Side-chain preferences of a minibinder against a DUF1870 family protein

The target was a DUF1870 family protein from Actinomycetaceae: MRSDLNISLTLRSYREALGLTQDEASRYVGVKQATWSRWEGGKSHPQDPNGVIDDLEDIMNFRDEILDELCEVVEHKSAVLGDPTVTLVTYPTDEAFHAANPRAREKNIPSAIHRSAAAICAHLASEDRGITVRLVE

The starting design was an 88-residue minibinder: PSNEEIRKVAEKLAEKIRALVKGESEESEEVAEFRLEIEKKAFRFADENPIDLSANGFFSSGSEVMVYLLAEVLLDEEDYKRAKEVVQ

The two are predicted to dock like this:
């Protein structure tokens, strides 16, 4: 149990680090956006704060898996083509993302998570490998 | 060959590529040269038909994206015959 956490600050910080709107975060955990907003503002508290944090950590783990896969593909594609510039597709909508990724559909992961992973991948590929990642839709 | 036969060879080739990329197997120089030729064609096809390479874990077992790209490349009869020999 995380009984010594500042739950309002933790929820806001995790949500912002994930690039999620309050609407997206609240929908993922199954509450109204207004309820989430009151949680972040300290006006009320979740009945199961550890469960809410676990939900956000589950999203974070999903993002990290995508990130690992993208980084691996970028490096391999660059090596195969002999080209320091690599194109990666992103998704503008949840509908497009879920059509392409059944695990994301099953877990109701917002497309913002894939875009976040792609951006982090682009940064790491540039810093670690000198690979330029061109994001497209 | 039928579309089903091509897809089955593409599936076996995808598993071979995955194993090589993960360091779980080795290949001769001749097989490596063929693999690179096929992979180049696959990635160029994906650039002209923008495809998310992370969908369903591109290097994971059962990735349909890698299999799809390889099957498109293996529509070429000579590439298919060489791939069939490589995966046998």
């Amino acid at each position: 149990m995380r009984s010594d956490l500042n739950i309002s600050l933790t929820l806001r910080s995790y949500r912002e680090a994930l690039g999620l709107t309050q609407d997206e975060a609240s929908r993922y955990v199954g509450v109204k956006q207004a309820t989430w907003s009151r949680w972040e503002g300290g006006k009320s508290h979740p009945q199961d704060p550890n469960g809410v944090i676990d939900d956000l950590e589950d999203i974070m783990n999903f993002r990290d898996e995508i990130l690992d896969e993208l980084c691996e593909v970028v490096e391999h594609k660059s090596a195969v083509l002999g080209d320091p510039t690599v194109t990666l597709v992103t998704y503008p909508t949840d509908e497009a993302f879920h059509a392409a990724n059944p695990r994301a559909r099953e877990k109701n992961i917002p497309s913002a998570i894939h875009r976040s992973a792609a951006a982090i991948c682009a940064h790491l590929a540039s810093e670690d490998r000198g690979i330029t990642v061109r994001l497209v839709e | 060959p039928s579309n089903e036969e091509i897809r089955k060879v593409a599936e076996k080739l995808a598993e071979k590529i995955r194993a090589l990329v993960k360091g779980e197997s080795e290949e001769s120089e001749e097989v490596a040269e063929f693999r690179l030729e096929i992979e180049k064609k696959a990635f160029r096809f994906a650039d002209e038909n923008p495809i998310d390479l992370s969908a369903n874990g591109f290097f994971s077992s059962g990735s349909e994206v890698m299999v799809y790209l390889l099957a498109e490349v293996l529509l070429d009869e000579e590439d298919y015959k060489r791939a069939k020999e490589v995966v046998q």

The site centered on a target helix running through Glu69 to Leu81, flanked by a strand bearing Thr87 and Val89 and by residues around Asn101. The binder's first helix placed Val21 against target His76 and Lys22 beside Glu72. Its second helix presented Glu39, Phe43 and Asp47, and the following loop reached across the site with Asp52, Leu53, Ser54, Phe58 and Phe59. All structures and binding effects described here were computed, and none was measured. Each step mutated the binder and was compared with the reference, the best design up to that point.

In the first step, D52Y+N56Y+G57Y+F59R caused a large fall in predicted affinity. Asp52 had hydrogen-bonded to target Tyr91 and His114, and Phe59 had rested on Glu72, Val73 and His76. No reliable pose was found for the variant. Three tyrosines and an arginine may have overloaded the loop, but their effects could not be separated.

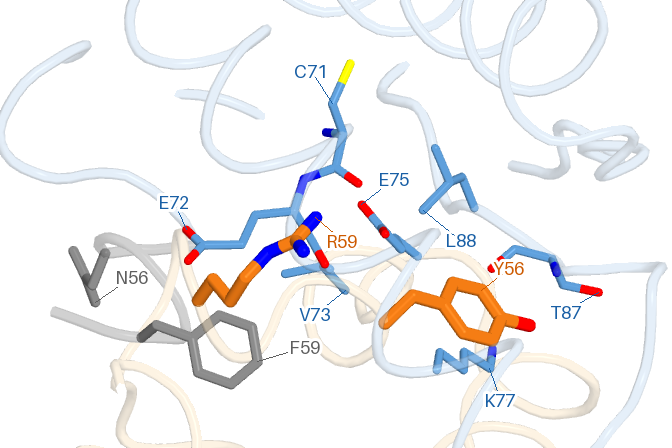
N56Y and F59R overlaid on the reference pose near target Glu72, Val73 and Lys77, with old side chains in gray, new ones in orange and target residues in blue. Here and below, any dashes link polar atoms that lie close in one sampled model; some don't hold up in repeat predictions, and the text doesn't count them.

With S60K, predicted affinity rose. Ser60, in the loop, had only grazed target Glu69, whereas the longer, positively charged lysine formed a salt bridge with it. This pairing probably explained the gain, which came even though binder Leu53 lost contact with target Lys77. The variant became the reference.

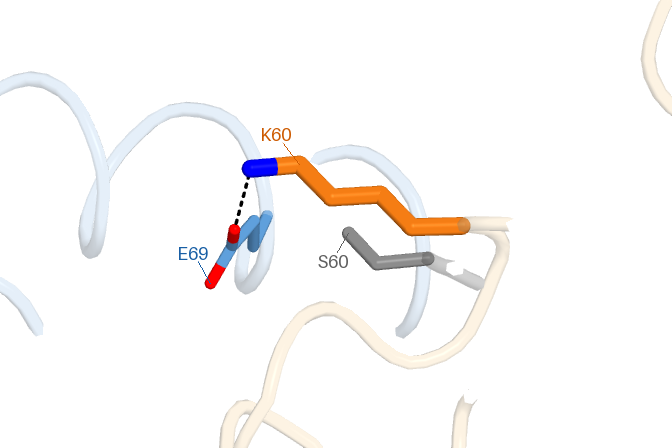
S60K beside target Glu69.

R44S+D47N+D52I+L53Y was predicted to bind far worse, and its placement on the target was uncertain. Asparagine lacked the charge with which Asp47, on the second helix, had paired with target Lys77. In the loop, isoleucine could not reproduce the side-chain hydrogen bonds of Asp52, and tyrosine added bulk where Leu53 had met target Val73. Any of these could have contributed.

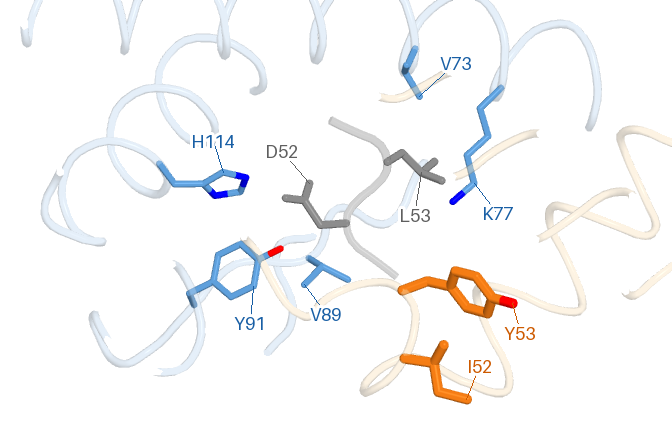
D52I and L53Y overlaid on the reference pose, with target Val73, Lys77, Tyr91 and His114.

F59I lowered predicted affinity sharply. Isoleucine still touched target Glu72 and His76 but no longer packed against Val73, and the binder shifted. Lys22 lost its salt bridge to target Glu72 and Phe43 left target Leu81, while Asp52 moved from target Val89 toward Ala100 and Asn101. Since this was a lone mutation, it suggested that hydrophobicity was insufficient at position 59 and that the broad, flat ring helped seat the binder.

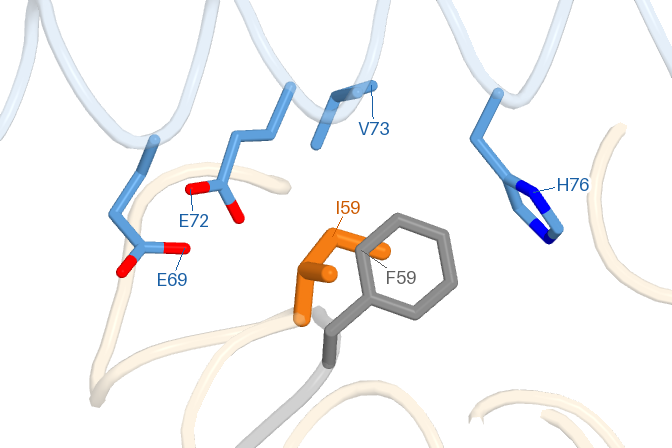
F59I with target Glu72, Val73 and His76.

Predicted affinity decreased with P50S+I51L+A55R+F59L. Loop positions 50 and 51 remained at the fringe of target Val89, and Arg55 gained a hydrogen bond to the backbone of target Ala100. Leu59, however, missed target Val73 just as isoleucine had, a plausible cost that the new bond did not offset.

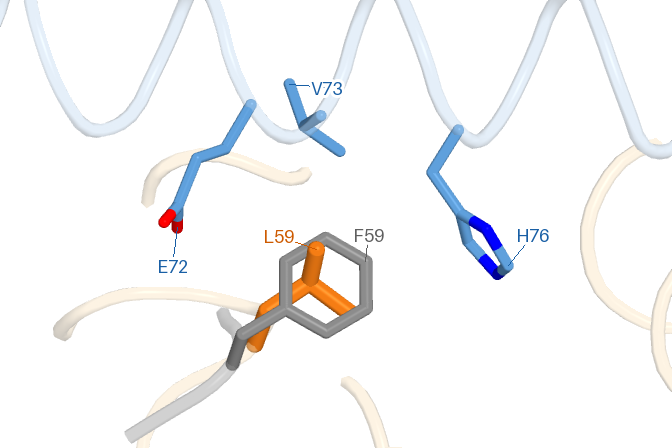
F59L with target Glu72, Val73 and His76.

P1G+I17V+L53A was computed to be strongly unfavorable and gave no dependable pose. Pro1 had made no lasting target contact, Ile17 in the first helix had only brushed target His76, and Leu53 had packed against Val73. All three side chains became smaller, and these sparse contacts did not reveal which change mattered.

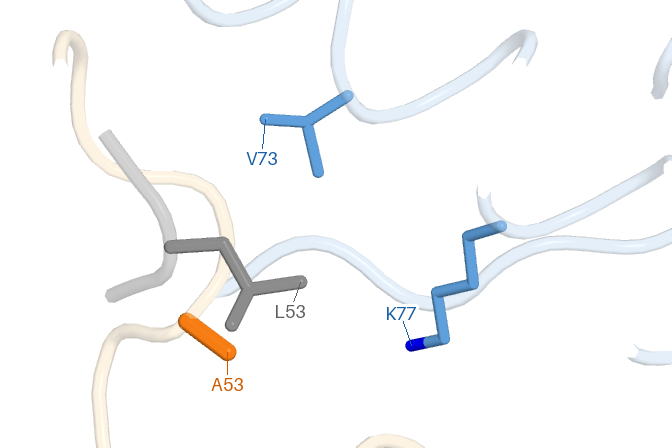
L53A overlaid on the reference pose, with target Val73 and Lys77.

For F43W+D47P+D52A+F58A, predicted affinity fell steeply and the complex could not be modelled with confidence. Phe43 had lain across target His76, Lys77, Val80 and Leu81, where tryptophan may have been too large. Proline removed the charge of Asp47 and could have distorted its helix, while the alanines discarded the polar group of Asp52 and the ring that Phe58 had set against target Val73.

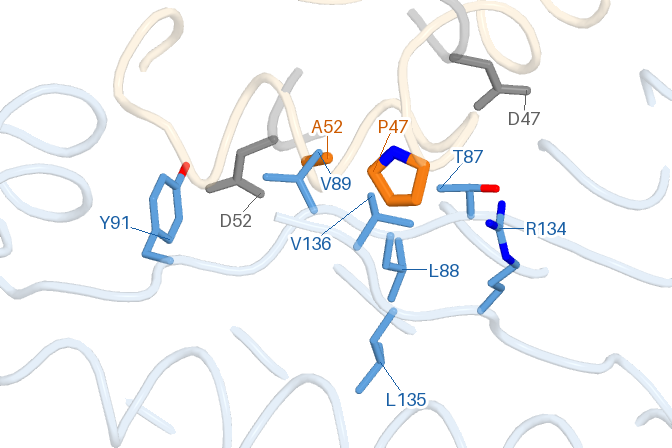
D52A and D47P overlaid on the reference pose, with target Thr87, Val89 and Tyr91.

L20A+S54A+N56D+L75S was predicted to bind more tightly and became the reference. Of these positions, only 54 was in steady contact with the target. Alanine there gave up the serine's hydrogen bond to target His114 but packed against Glu69 as well as Leu70. The backbone of binder Ala55 gained a hydrogen bond to target Asn101, while the bridge from Lys22 to target Glu72 disappeared. The loop may have settled more favorably, although no single mutation could be credited.

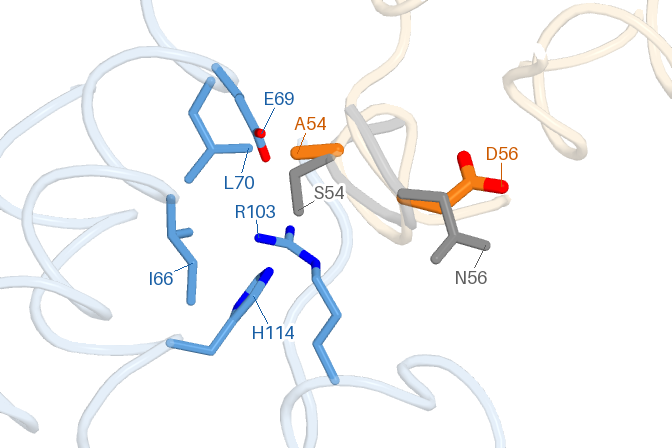
S54A and N56D with target Glu69, Leu70, Arg103 and His114.

I51M+L53M+A55S+F59H brought a large decrease in predicted affinity, with no trustworthy pose. Histidine kept a ring at position 59, but a smaller, more polar one, perhaps ill suited to target Val73. The other mutations altered the same loop where it had approached target Val89, Val73 and Asn101, so the cause remained open.

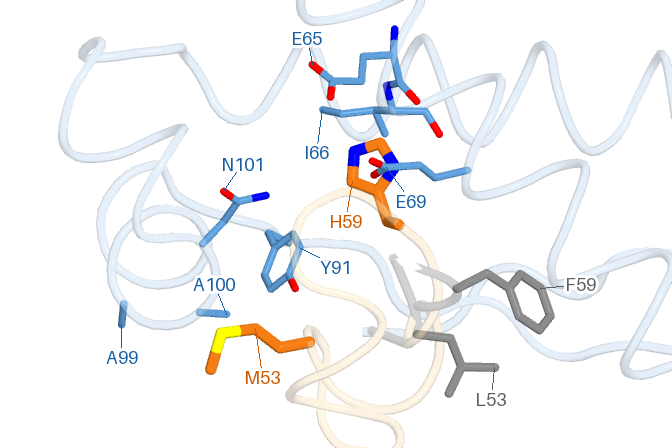
F59H and L53M overlaid on the reference pose, with target Glu69, Tyr91 and Asn101.

The L36K+L53V+A55S+K60Y variant was predicted to bind much more weakly. Lys36 remained peripheral, Val53 still met target Val73, and Ser55 kept the backbone bond to target Asn101. Tyr60, however, could not form the salt bridge to target Glu69. Binder Asp52, Ala54 and Phe58 also lost contacts with target His114, Leu70 and Val73, respectively, suggesting a wider loosening of the loop.

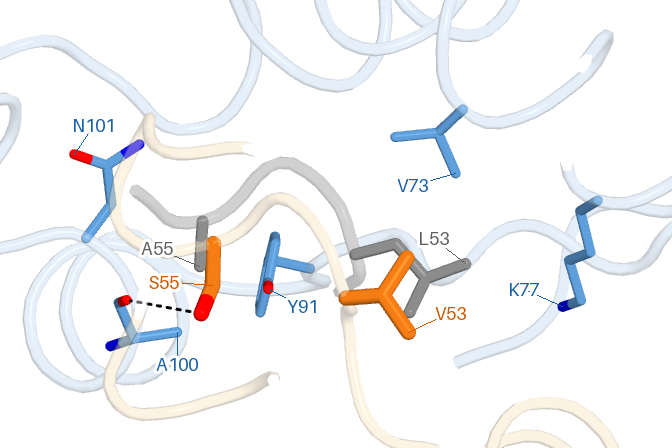
A55S and L53V with target Val73, Ala100 and Asn101.

After E39K, predicted affinity fell a long way. Glu39, on the second helix, had hydrogen-bonded to target His76 and packed against Val80, and the lysine variant had no well-defined pose. Lysine cannot accept a hydrogen bond through its side chain and reverses the charge, so this single mutation pointed to a preference for an acidic partner beside the histidine.

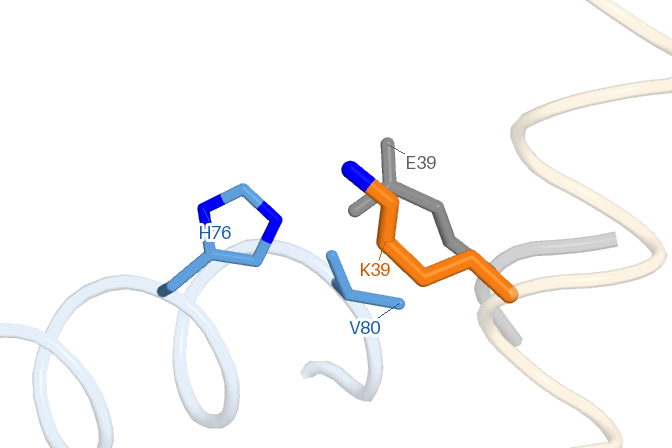
E39K with target His76 and Val80.

P50R+L53T+K60A+V67I was computed to be unfavorable. Arg50 reached target Val136 and the backbone of Glu137, binder Asp47 gained a hydrogen bond to target Thr87, and the bridge from Lys22 to target Glu72 returned. Against this, Thr53 only skimmed target Val73, and Ala60 lost the salt bridge to Glu69. Ile67 lay outside the interface. Given the earlier effect of S60K, the missing lysine was a likely contributor.

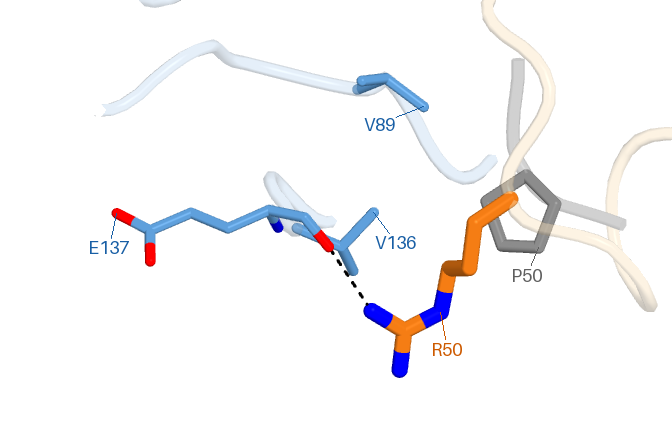
P50R with target Val89, Val136 and Glu137.

F43V+P50F+L53M+F59L was predicted to bind much worse, and no convincing pose emerged. Besides altering the loop at positions 50 and 53, it replaced the rings of Phe43 and Phe59 with smaller aliphatic groups. Both rings had touched target His76, and together they had covered the helix from Glu72 to Leu81, a surface the replacements probably could not fill.

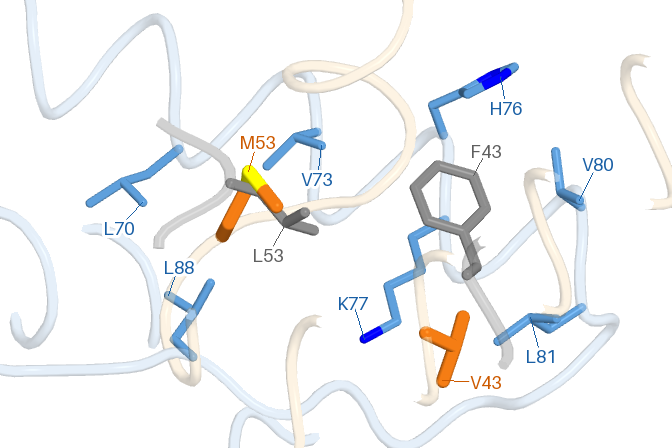
F43V and L53M overlaid on the reference pose, with target Val73, His76, Val80 and Leu81.

Predicted affinity decreased greatly with D47N+I51E+A55V+K60I, which also lacked a reliable pose. The mutations removed the charges that had paired Asp47 with target Lys77 and Lys60 with target Glu69. They also put an acid near the nonpolar target Val89 and a branched side chain at position 55. Losing both salt bridges was a reasonable, though unisolated, explanation.

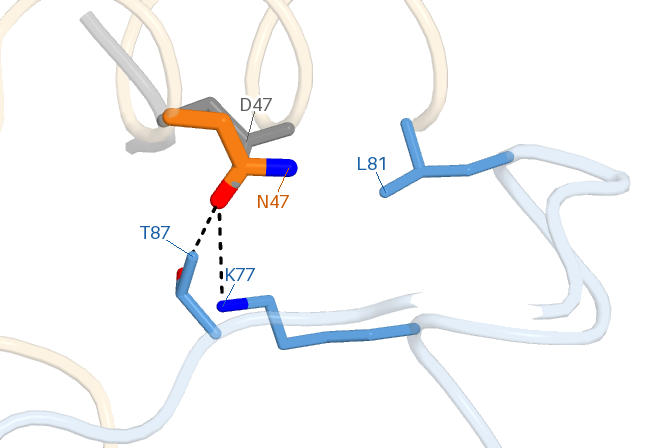
D47N with target Lys77, Leu81 and Thr87.

With P50K+L53A+S61P, predicted affinity increased, and the variant became the reference. The new loop residues did little directly: Lys50 grazed target Glu137, Ala53 grazed target Val73, and Pro61 made no steady contact. Nearby, binder Ala54 moved from target Leu70 to Val73, Asp56 packed against target Pro102, and Asp47 hydrogen-bonded to target Thr87, while the bonds to target His114 and Asn101 were lost. The gain may have reflected a reseated loop. L53A had also been part of an unfavorable set, so its effect either depended on context or was outweighed by its companions.

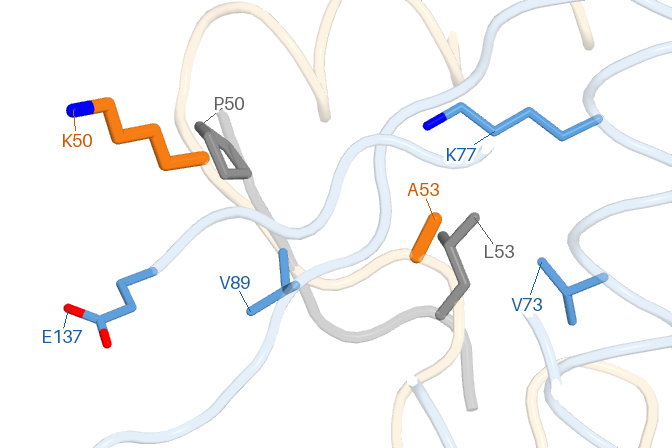
L53A and P50K with target Val73, Lys77, Val89 and Glu137.

K50A+A55D+F59P produced a steep fall in predicted affinity and left the pose unresolved. Lys50 and Ala55 had been marginal contacts, near target Glu137 and Ala100. Proline removed the ring that had covered target Glu72, Val73 and His76 and constrained the backbone, making it the likeliest cause in light of F59I.

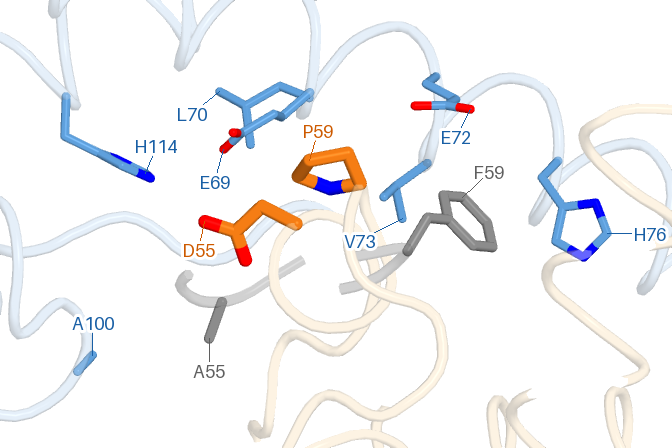
F59P and A55D overlaid on the reference pose, with target Glu72, Val73, His76 and Ala100.

F43L+D56L+F59Y+K60G was computed to be highly unfavorable, again without a credible pose. Leucines replaced the ring of Phe43 and the Asp56 that had lain against target Asn101 and Pro102. Glycine relieved the closeness of Lys60 to the like-charged target Arg103 but sacrificed the bridge to Glu69. Among so many changes, the effect of tyrosine's added hydroxyl at position 59 could not be judged.

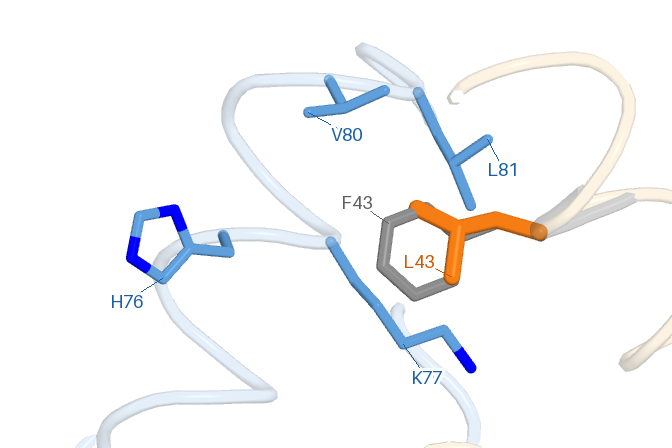
F43L with target His76, Lys77, Val80 and Leu81.

V21I+K22L+F43I+D47E was predicted to bind far more weakly. Ile21 still touched target His76, and position 22 stayed clear of the target. Glu47 kept the bridge to target Lys77 and engaged Thr87 more extensively. Ile43 retained target Lys77, Val80 and Leu81 but lost His76. That was the only evident loss, which hinted at the value of the ring without isolating it.

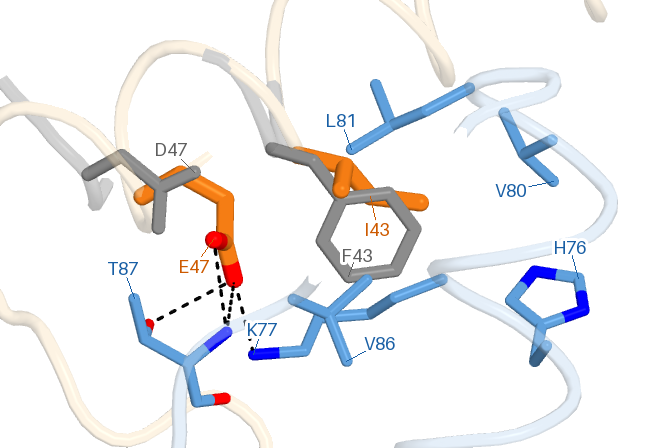
F43I and D47E with target His76, Lys77, Val80 and Thr87.

The best design overall therefore carried S60K, L20A+S54A+N56D+L75S and P50K+L53A+S61P. It had a confidently modelled interface and was predicted to bind far better than the starting design.

Its sequence was: PSNEEIRKVAEKLAEKIRAAVKGESEESEEVAEFRLEIEKKAFRFADENKIDAAADGFFKPGSEVMVYLLAEVLSDEEDYKRAKEVVQ

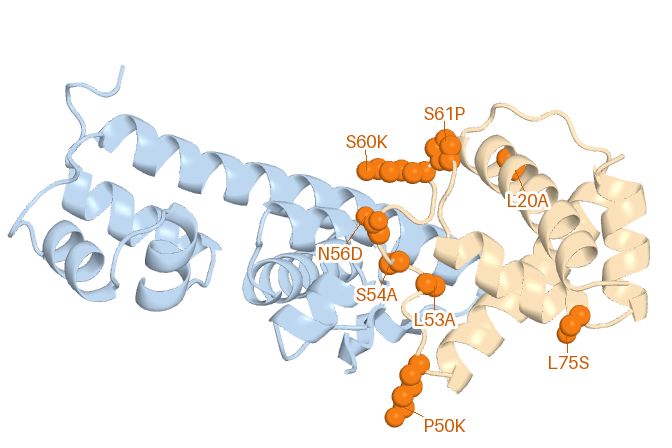
The final complex, with the target in pale blue, the binder in pale orange and side chains that differ from the start as orange spheres.

The predictions favored a binder that covered the target helix with two phenylalanines and flanked them with complementary polar groups. The clearest evidence, from single mutations, supported Phe59 over target Glu72, Val73 and His76, an acidic Glu39 beside target His76, and a basic Lys60 opposite target Glu69. Combined mutations gave less direct support for Phe43 across target His76, Lys77, Val80 and Leu81, an acid at position 47 facing target Lys77 and Thr87, and Asp52 against target Val89 and Tyr91. Binder Val21, Lys40 and Phe58 completed the packing on the helix, and Asp56 rested on target Asn101 and Pro102.

Small side chains were acceptable at loop positions 53 and 54 in the combinations retained, and neither the bridge to target Glu72 nor the hydrogen bonds to His114 proved essential. The predictions argued against replacing Phe43 or Phe59 with aliphatic residues, reversing the charge at position 39, or removing the charges at positions 47 and 60. New contacts at the rim, such as those of Arg50 and Arg55, did not rescue variants that had given up these central features.